The target is a bacterial toxin: MSEFDWNDEKNLFLEKTRGIGFEDVVFHIHNGDVLDVIRHPDKDRYPNQNIIILNVEGYVYLVPYVKEKGTRFLKTIIPSRKATREYLA

The starting binder is a nanobody, with both chains numbered sequentially: QVQLVESGGGLAKPGGSLRLSCVATGTSFTILNAGWYRQAPGKDRELVAEITRSGDANYADSVKGRFTISRDDAKNAVYLQMSDLKSEDTAVYYCNIWARVRSGSGTSNRDYWGQGTRVTVSS

Here is the predicted structure of the unmutated complex.
Amino acid sequence: MSEFDWNDEKNLFLEKTRGIGFEDVVFHIHNGDVLDVIRHPDKDRYPNQNIIILNVEGYVYLVPYVKEKGTRFLKTIIPSRKATREYLA
Amino acid sequence: QVQLVESGGGLAKPGGSLRLSCVATGTSFTILNAGWYRQAPGKDRELVAEITRSGDANYADSVKGRFTISRDDAKNAVYLQMSDLKSEDTAVYYCNIWARVRSGSGTSNRDYWGQGTRVTVSS
């Protein structure tokens, strides 16, 4: 199993403002809730990022990450109504 | 679960070509993302190339224009076409697959790693 990492201050911010942090993401990944992995569509600004398409109890979150020496460094957690409709409708 | 079999490694001369293959076998799985990593003695394992389910690929700067990753979902296979090989490409190459696996107890997302195939580039 590959390891995950993240910025601790970003994690606290996400927990406070969105009610979800990177530990929740890892829990759902281990629970088999990854629906897809896509390349970040803004390849100019984010040339090395992929996005995990994650199902969190019926709602889809986008989790951009970069690979660092085999570790997935998680960047943020974005709720997505569009992806929810596309993947769970 | 899922088992990976790598092949295609070996000895090549500078400027030569090799094609690595990684075939995944098992029941009830979908490859979400796949890639090739390499590790030379005394160095950290590094990403060489990765490819998403839609076919979008990403490459390490050191191999761009020389290597091409591809996948064949009908065969559950991932390939690395290596061209214009250099001595710096000498390493053990590992296939990595991140899969959604369905079993009797539910669904999981799991990384699978091959055992490695050695590529040696020498004059």
């Amino acid at each position: 199993m590959s390891e995950f990492d993240w910025n601790d201050e970003k994690n606290l911010f996400l927990e406070k403002t969105r009610g979800i942090g990177f530990e929740d993401v890892v829990f759902h990944i281990h629970n088999g809730d990854v629906l897809d992995v896509i390349r970040h569509p803004d390849k100019d600004r984010y040339p090395n990022q992929n996005i995990i398409i994650l199902n969190v109890e019926g709602y889809v979150y986008l989790v951009p990450y970069v690979k660092e020496k085999g570790t997935r460094f998680l960047k943020t957690i974005i709720p997505s109504r569009k992806a929810t409709r596309e993947y769970l409708a | 679960q899922v088992q990976l079999v790598e092949s295609g490694g070996g000895l090549a001369k500078p400027g030569g070509s090799l094609r690595l293959s990684c075939v995944a076998t098992g029941t009830s799985f979908t490859i979400l993302n796949a890639g090739w990593y390499r590790q030379a003695p005394g160095k950290d394992r590094e990403l060489v190339a990765e490819i998403t389910r839609s076919g979008d690929a990403n490459y390490a700067d050191s191999v761009k224009g020389r290597f091409t990753i591809s996948r064949d979902d009908a065969k559950n296979a991932v390939y690395l076409q290596m061209s214009d090989l250099k001595s710096e490409d000498t390493a053990v190459y590992y296939c990595n697959i991140w899969a959604r696996v369905r079993s009797g107890s539910g669904t999981s997302n799991r990384d699978y790693w091959g055992q490695g195939t050695r590529v040696t580039v020498s004059s």

All structures and outcomes here come from computation, and none is measured.

## Arg53 and Asp111

Binder Arg53 in CDR2 grazes target Asp36 and Val37, while Asp111 in CDR3 forms a salt bridge with target Arg72. Do the edits Arg53 to Phe and Asp111 to Asn improve the modelled fit?

No, predicted binding worsens greatly, and the mutant cannot be placed reliably. Both edits remove a charge near an oppositely charged target residue, so either could be responsible. The starting design remains the template.

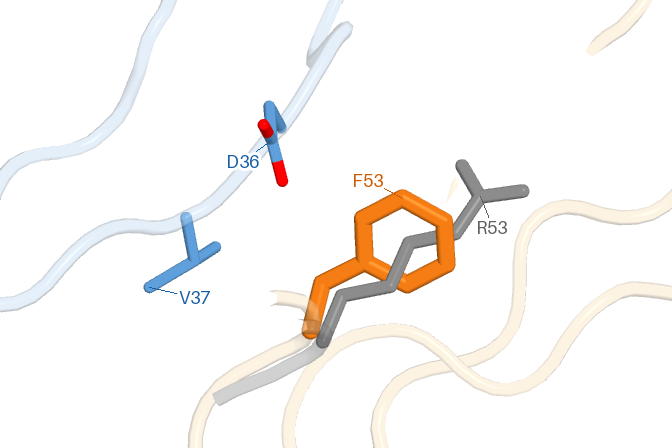
Arg53 to Phe, overlaid on the template's pose near target Asp36 and Val37, with the old side chain gray, the new orange and the target blue. Here and below, any dashes link polar atoms that lie close in one sampled model; the text follows the consensus of the predictions, so the two can differ.

## Thr52

What happens to predicted affinity when Thr52 to Leu changes a CDR2 residue resting against target Ile38?

It holds roughly steady, and the template stays. Leucine reaches target Val37 and Arg39 as well as Ile38, and binder Asp56 gains a salt bridge with Arg39. Binder Asn33 loses its packing on Val37, perhaps cancelling these gains.

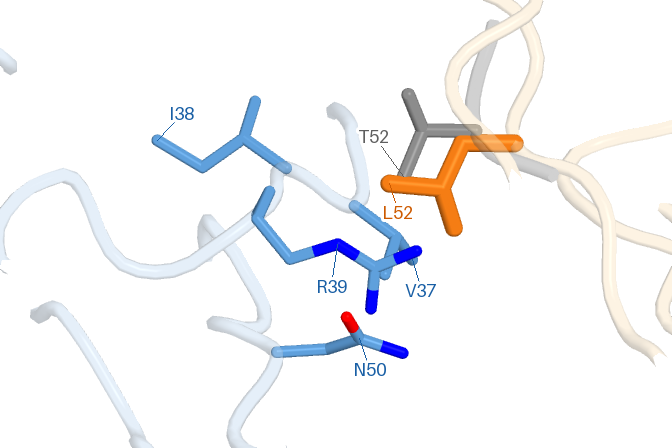
Thr52 to Leu beside target Val37, Ile38 and Arg39.

## Arg53

Does Arg53 to Tyr, where the binder only brushes target Asp36 and Val37, damage the modelled interface?

Yes, binding likely suffers, so the edit is dropped. Tyrosine touches the same residues just as lightly. The contacts explain little, though a positive charge may suit the surroundings of Asp36.

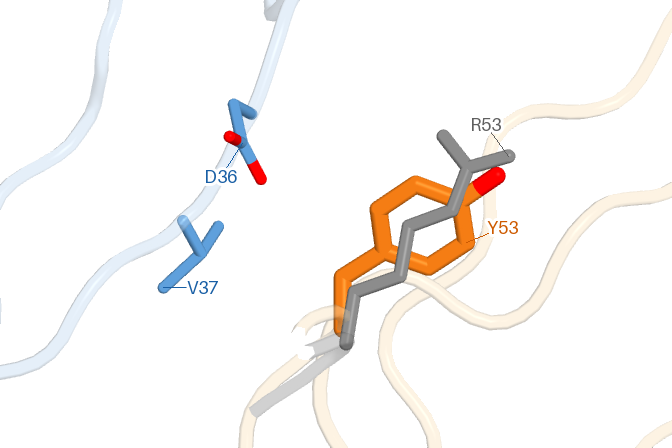
Arg53 to Tyr near target Asp36 and Val37.

## Asn109

In CDR3, Asn109 lies against target Gly32 and Val34 and hydrogen-bonds to the backbone of target Asp33 and Val34. Does Asn109 to Thr improve complementarity?

Yes, predicted binding improves, and this mutant becomes the template. Threonine hydrogen-bonds to the backbone of target Ile29 and packs against Ile29 and Val34, while binder Trp98 trades Val34 for target Phe4. A hydroxyl paired with a methyl probably suits this greasy patch edged by exposed backbone.

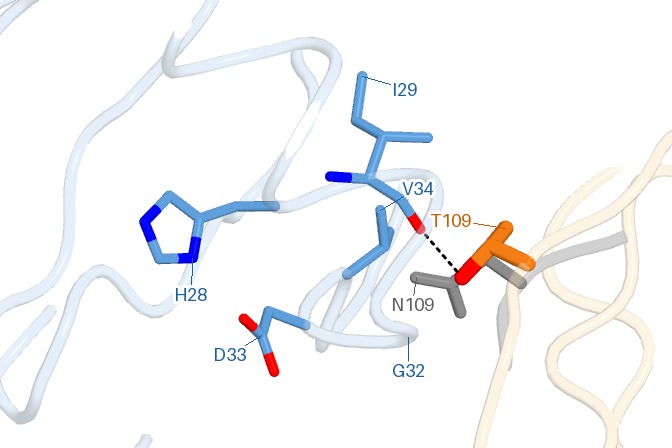
Asn109 to Thr among target Ile29, Gly32, Asp33 and Val34.

## Arg102

What happens to computed affinity with Arg102 to Tyr, at a CDR3 position that has no lasting contact with the target?

It falls, and the template is unchanged. Tyrosine finds no steady partner either, so direct contacts leave the loss unexplained.

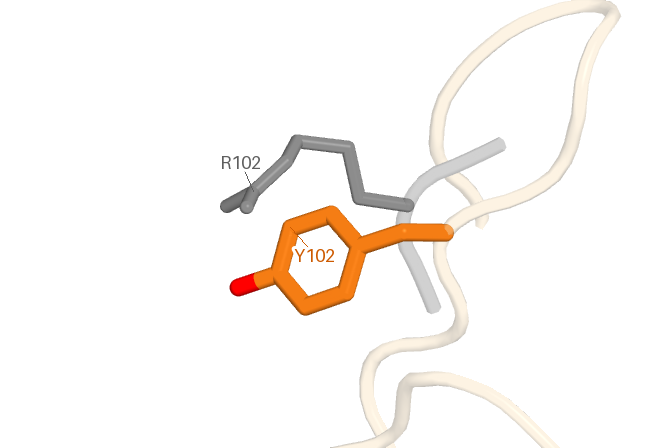
Arg102 to Tyr, with no target residue close enough to draw.

## Asp56

Asp56 in CDR2 packs against target Arg39 and forms a salt bridge with target Lys43. Does Asp56 to Ser harm the interface?

Yes, predicted binding suffers badly, and aspartate is kept. Serine scarcely reaches Arg39 and makes no salt bridge. Losing both packing and negative charge beside this basic patch is the likely cost.

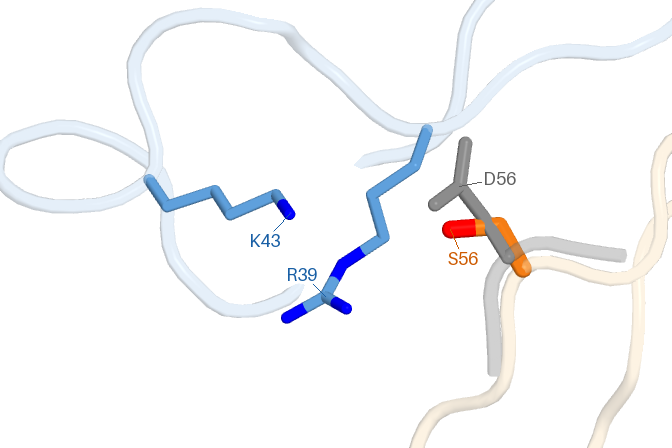
Asp56 to Ser near target Arg39 and Lys43.

## Ser54 and Trp98

Ser54 in CDR2 has no steady target partner, whereas Trp98 in CDR3 sits against target Phe4, Ile29, Val37, Ile52 and Arg72. Do Ser54 to Arg and Trp98 to Phe improve the fit?

Yes, modelled binding improves, and both enter the template. Arg54 forms a salt bridge with target Asp36, packs against Ile38 and hydrogen-bonds to Tyr87. Phe98 keeps all the tryptophan's partners except Phe4. Binder Thr109 adds a backbone bond to Ile29, while Asp56 loses its bridge to Lys43. The new charge pair or the smaller ring may help, but their effects cannot be separated.

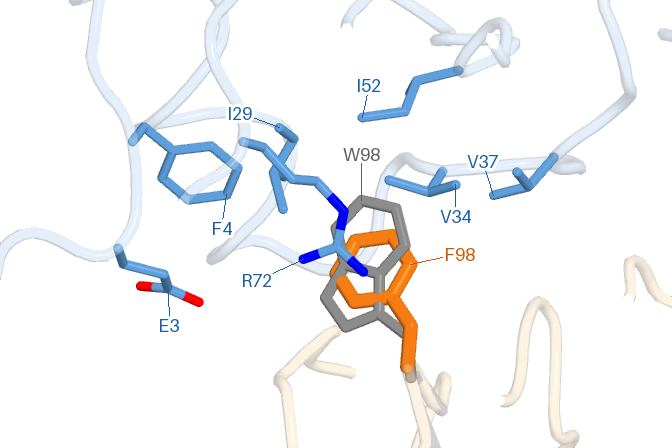
Trp98 to Phe among target Phe4, Ile29, Val37, Ile52 and Arg72.

## Asn96 and Thr109

In CDR3, Asn96 hydrogen-bonds to target Lys67, and Thr109 bonds to the backbone of target Ile29 while touching Ile29 and Val34. What do Asn96 to Arg and Thr109 to Ile do to predicted affinity?

It falls sharply, and neither is kept. The binder shifts, leaving Arg96 grazing target Val26 and His30, and Ile109 against Phe27. Binder Leu32, Asn33 and Tyr37 lose contacts. Repulsion from Lys67 or the missing threonine hydroxyl could be the cause.

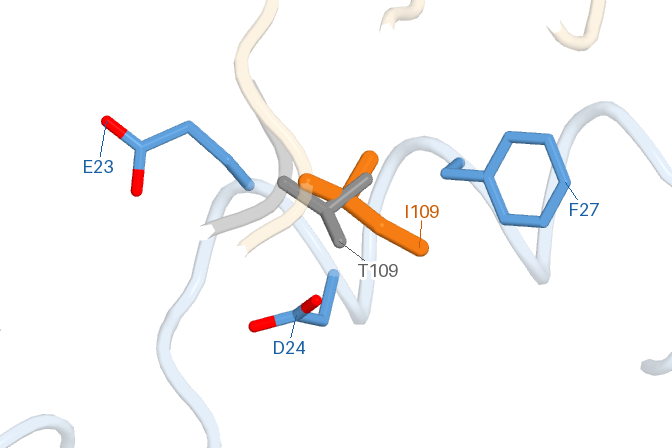
Thr109 to Ile near target Glu23, Asp24 and Phe27, with the old binder overlaid on the new pose.

## Asp111

Binder Asp111 pairs with target Arg72 but also lies near the like-charged target Glu3. Does Asp111 to Glu damage the interface?

Yes, predicted binding suffers severely, with no dependable pose, and the template stands. Since the charge is preserved, the extra length may misplace the carboxylate between Arg72 and Glu3.

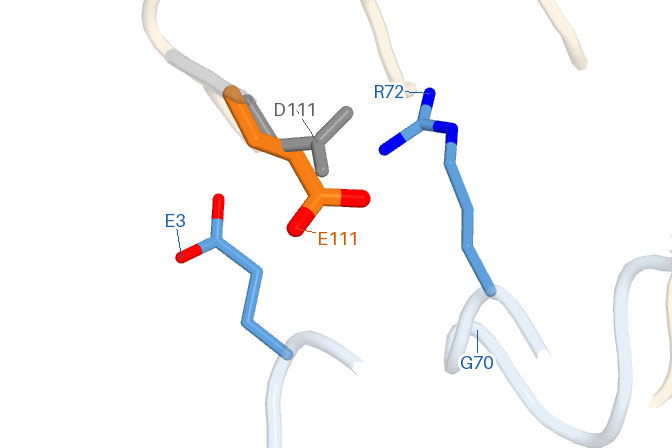
Asp111 to Glu, overlaid on the template's pose near target Glu3 and Arg72.

## Asn58

Does Asn58 to Leu improve complementarity where CDR2 lightly touches target Arg39, Pro47 and Asn48?

No, predicted binding is about the same, and asparagine stays. Leucine settles against Asn48, and binder Tyr37 gains packing on target Lys67. A greasy side chain probably has little to gain on this largely polar edge.

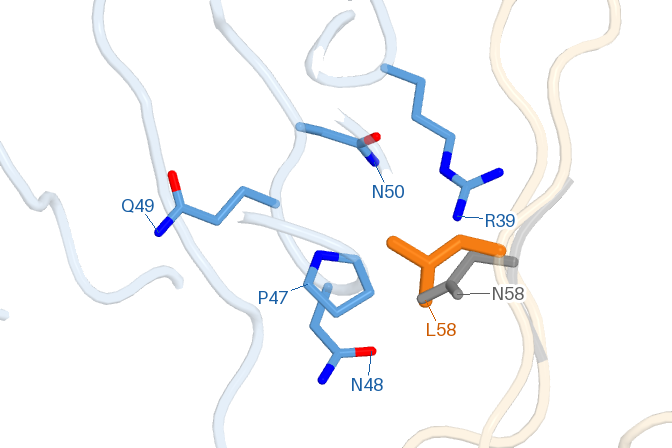
Asn58 to Leu beside target Arg39, Pro47 and Asn48.

## Arg100 and Thr109

In CDR3, Arg100 hydrogen-bonds to the backbone of target Val34, and Thr109 bonds to target Ile29 and packs against both. What happens to computed affinity with Arg100 to Trp and Thr109 to Ile?

It drops steeply, and both are discarded. Trp100 retains the bond and covers target Gly32 to Val34, while Ile109 contacts Ile29, Val34, Val37, Ile52 and Arg72. But the pose shifts, and binder Leu32, Asn33 and Tyr37 lose their former partners. Both mutants carrying Ile109 move, suggesting that threonine helps hold the pose, though neither isolates that edit.

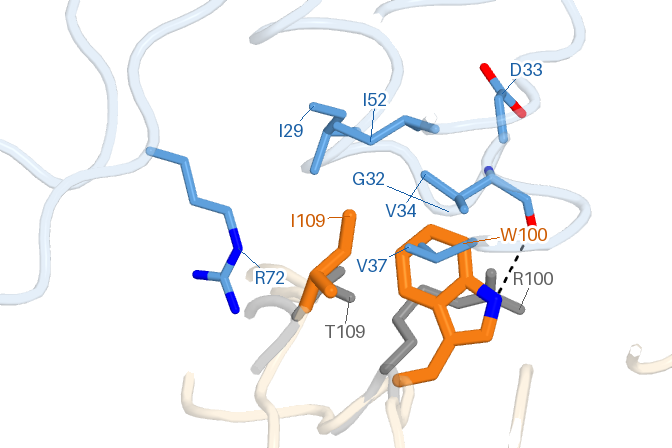
Arg100 to Trp and Thr109 to Ile near target Ile29, Val34 and Arg72, with the old binder overlaid on the new pose.

## Leu32

Does Leu32 to Val, at a CDR1 residue resting on target Val34, hurt the modelled interface?

Yes, binding likely suffers, so leucine remains. Valine contacts target Asp36 and Val37 instead, and binder Phe98 loses touch with target Ile52. The shorter side chain may leave this hydrophobic patch less well filled.

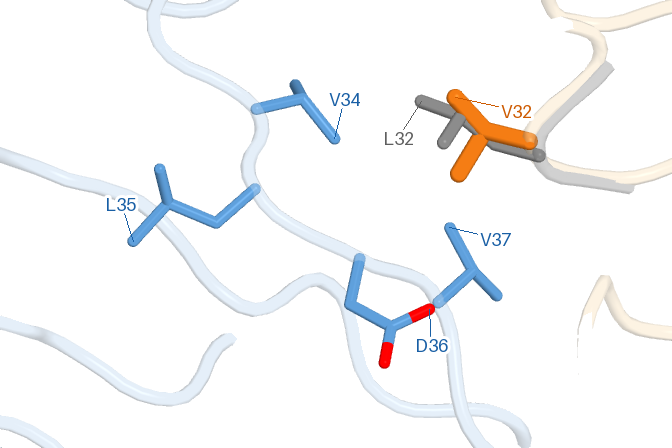
Leu32 to Val beside target Val34, Asp36 and Val37.

## Thr52 and Arg53

Binder Thr52 packs against target Ile38 and Arg39, and Arg53 skims target Asp36 and Val37. Do Thr52 to Ser and Arg53 to Thr improve the fit?

No, predicted binding worsens, and the template stays. Ser52 only grazes Val37 and Ile38, and binder Phe98 loses target Ile52. Thr53 hydrogen-bonds to Asp36 and binder Asp56 regains its bridge to target Lys43, but these apparently fail to offset the lost packing, the lost charge or both.

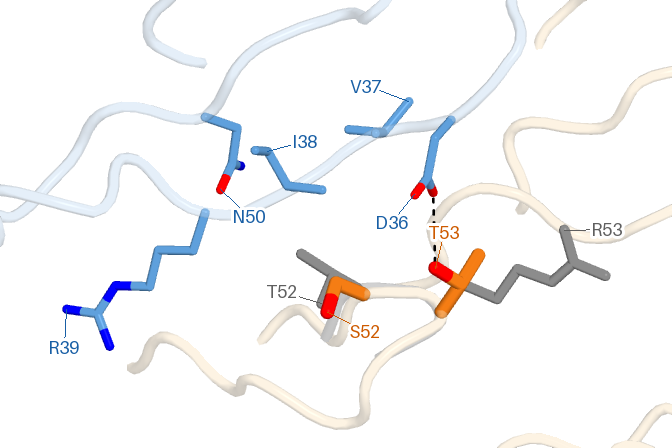
Thr52 to Ser and Arg53 to Thr along target Asp36, Val37, Ile38 and Arg39.

## Asn58

What happens to predicted affinity when Asn58 to Ser trims the binder's light contact with target Arg39, Pro47 and Asn48?

It holds about steady, and the edit is not adopted. Serine just brushes Arg39. With leucine also neutral here, the position seems to contribute little.

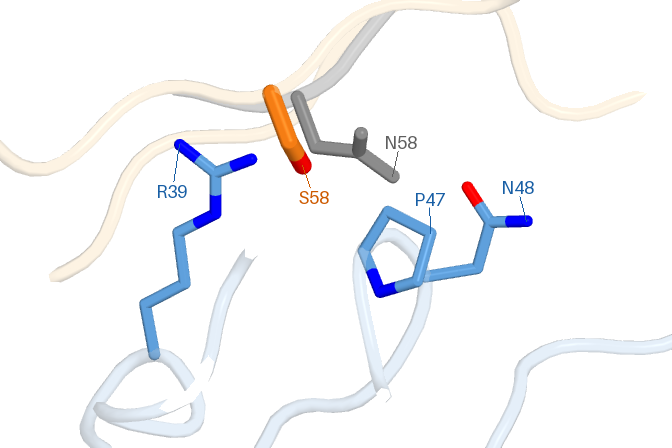
Asn58 to Ser near target Arg39, Pro47 and Asn48.

## Asn33

Does Asn33 to Asp, where CDR1 packs against target Val37, damage the modelled interface?

No, it likely benefits binding, and the mutant becomes the template. Aspartate keeps Val37, hydrogen-bonds to target Tyr65 and forms salt bridges with target Lys67 and Arg72. Binder Arg53 now pairs with target Asp36, although binder Tyr37 loses its bond to Lys67. Adding negative charge between two basic residues without adding bulk probably explains the gain.

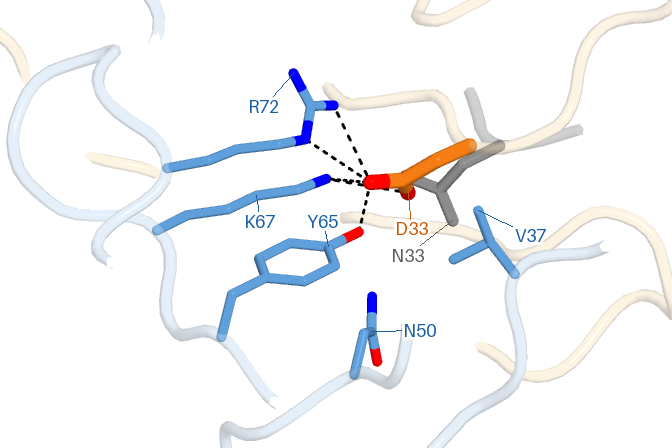
Asn33 to Asp among target Val37, Tyr65, Lys67 and Arg72.

## Arg110

Arg110 in CDR3 lies against target His30. Does Arg110 to Ala improve complementarity?

No, predicted binding worsens, and arginine is retained. Alanine merely grazes target Glu3, while binder Phe98 and Asp111 lose packing on target Phe4 and Glu3, respectively. The long side chain may help seat this part of the loop.

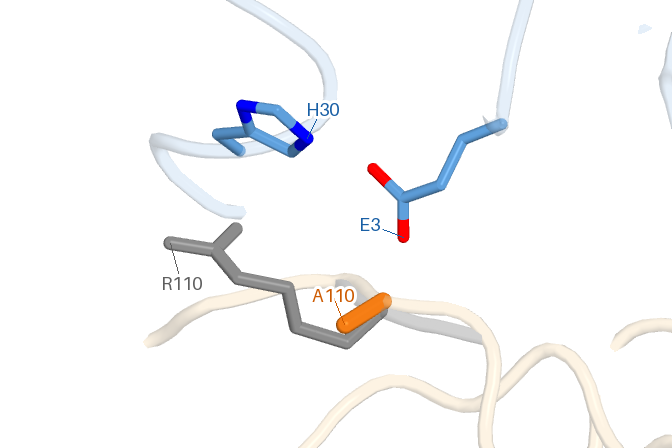
Arg110 to Ala near target Glu3 and His30.

## What does this target want from a binder?

The best design carries Asn33 to Asp, Ser54 to Arg, Trp98 to Phe and Asn109 to Thr. It has a confidently modelled interface and far better predicted binding than the start: QVQLVESGGGLAKPGGSLRLSCVATGTSFTILDAGWYRQAPGKDRELVAEITRRGDANYADSVKGRFTISRDDAKNAVYLQMSDLKSEDTAVYYCNIFARVRSGSGTSTRDYWGQGTRVTVSS

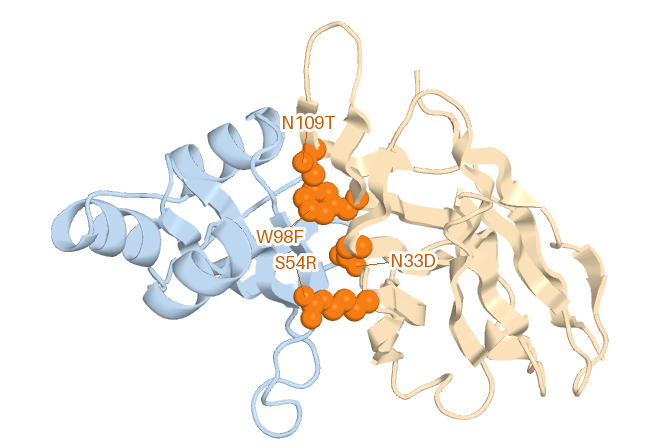
The final complex, with the target pale blue, the binder pale orange and the changed side chains as orange spheres.

The predictions favor hydrophobic packing flanked by matched charges. Binder Phe98 and Leu32 cover the patch around target Ile29, Val34, Val37 and Ile52, with Thr109 bonding to the backbone at its edge and Arg110 resting on His30. Acidic side chains suit binder positions 33, 56 and 111, facing target Lys67, Arg39 and Arg72, and position 111 prefers aspartate's shorter reach. Arginines at 53 and 54 complement target Asp36, though Arg54 and Phe98 are tested only together.

Position 58 is tolerant, and 52 accepts leucine. The predictions argue against shortening Leu32, Asp56 or Arg110, lengthening Asp111, or putting tyrosine at 53 or 102. They also disfavor the paired edits containing Ile109, whose new hydrophobic contacts come with a displaced binder.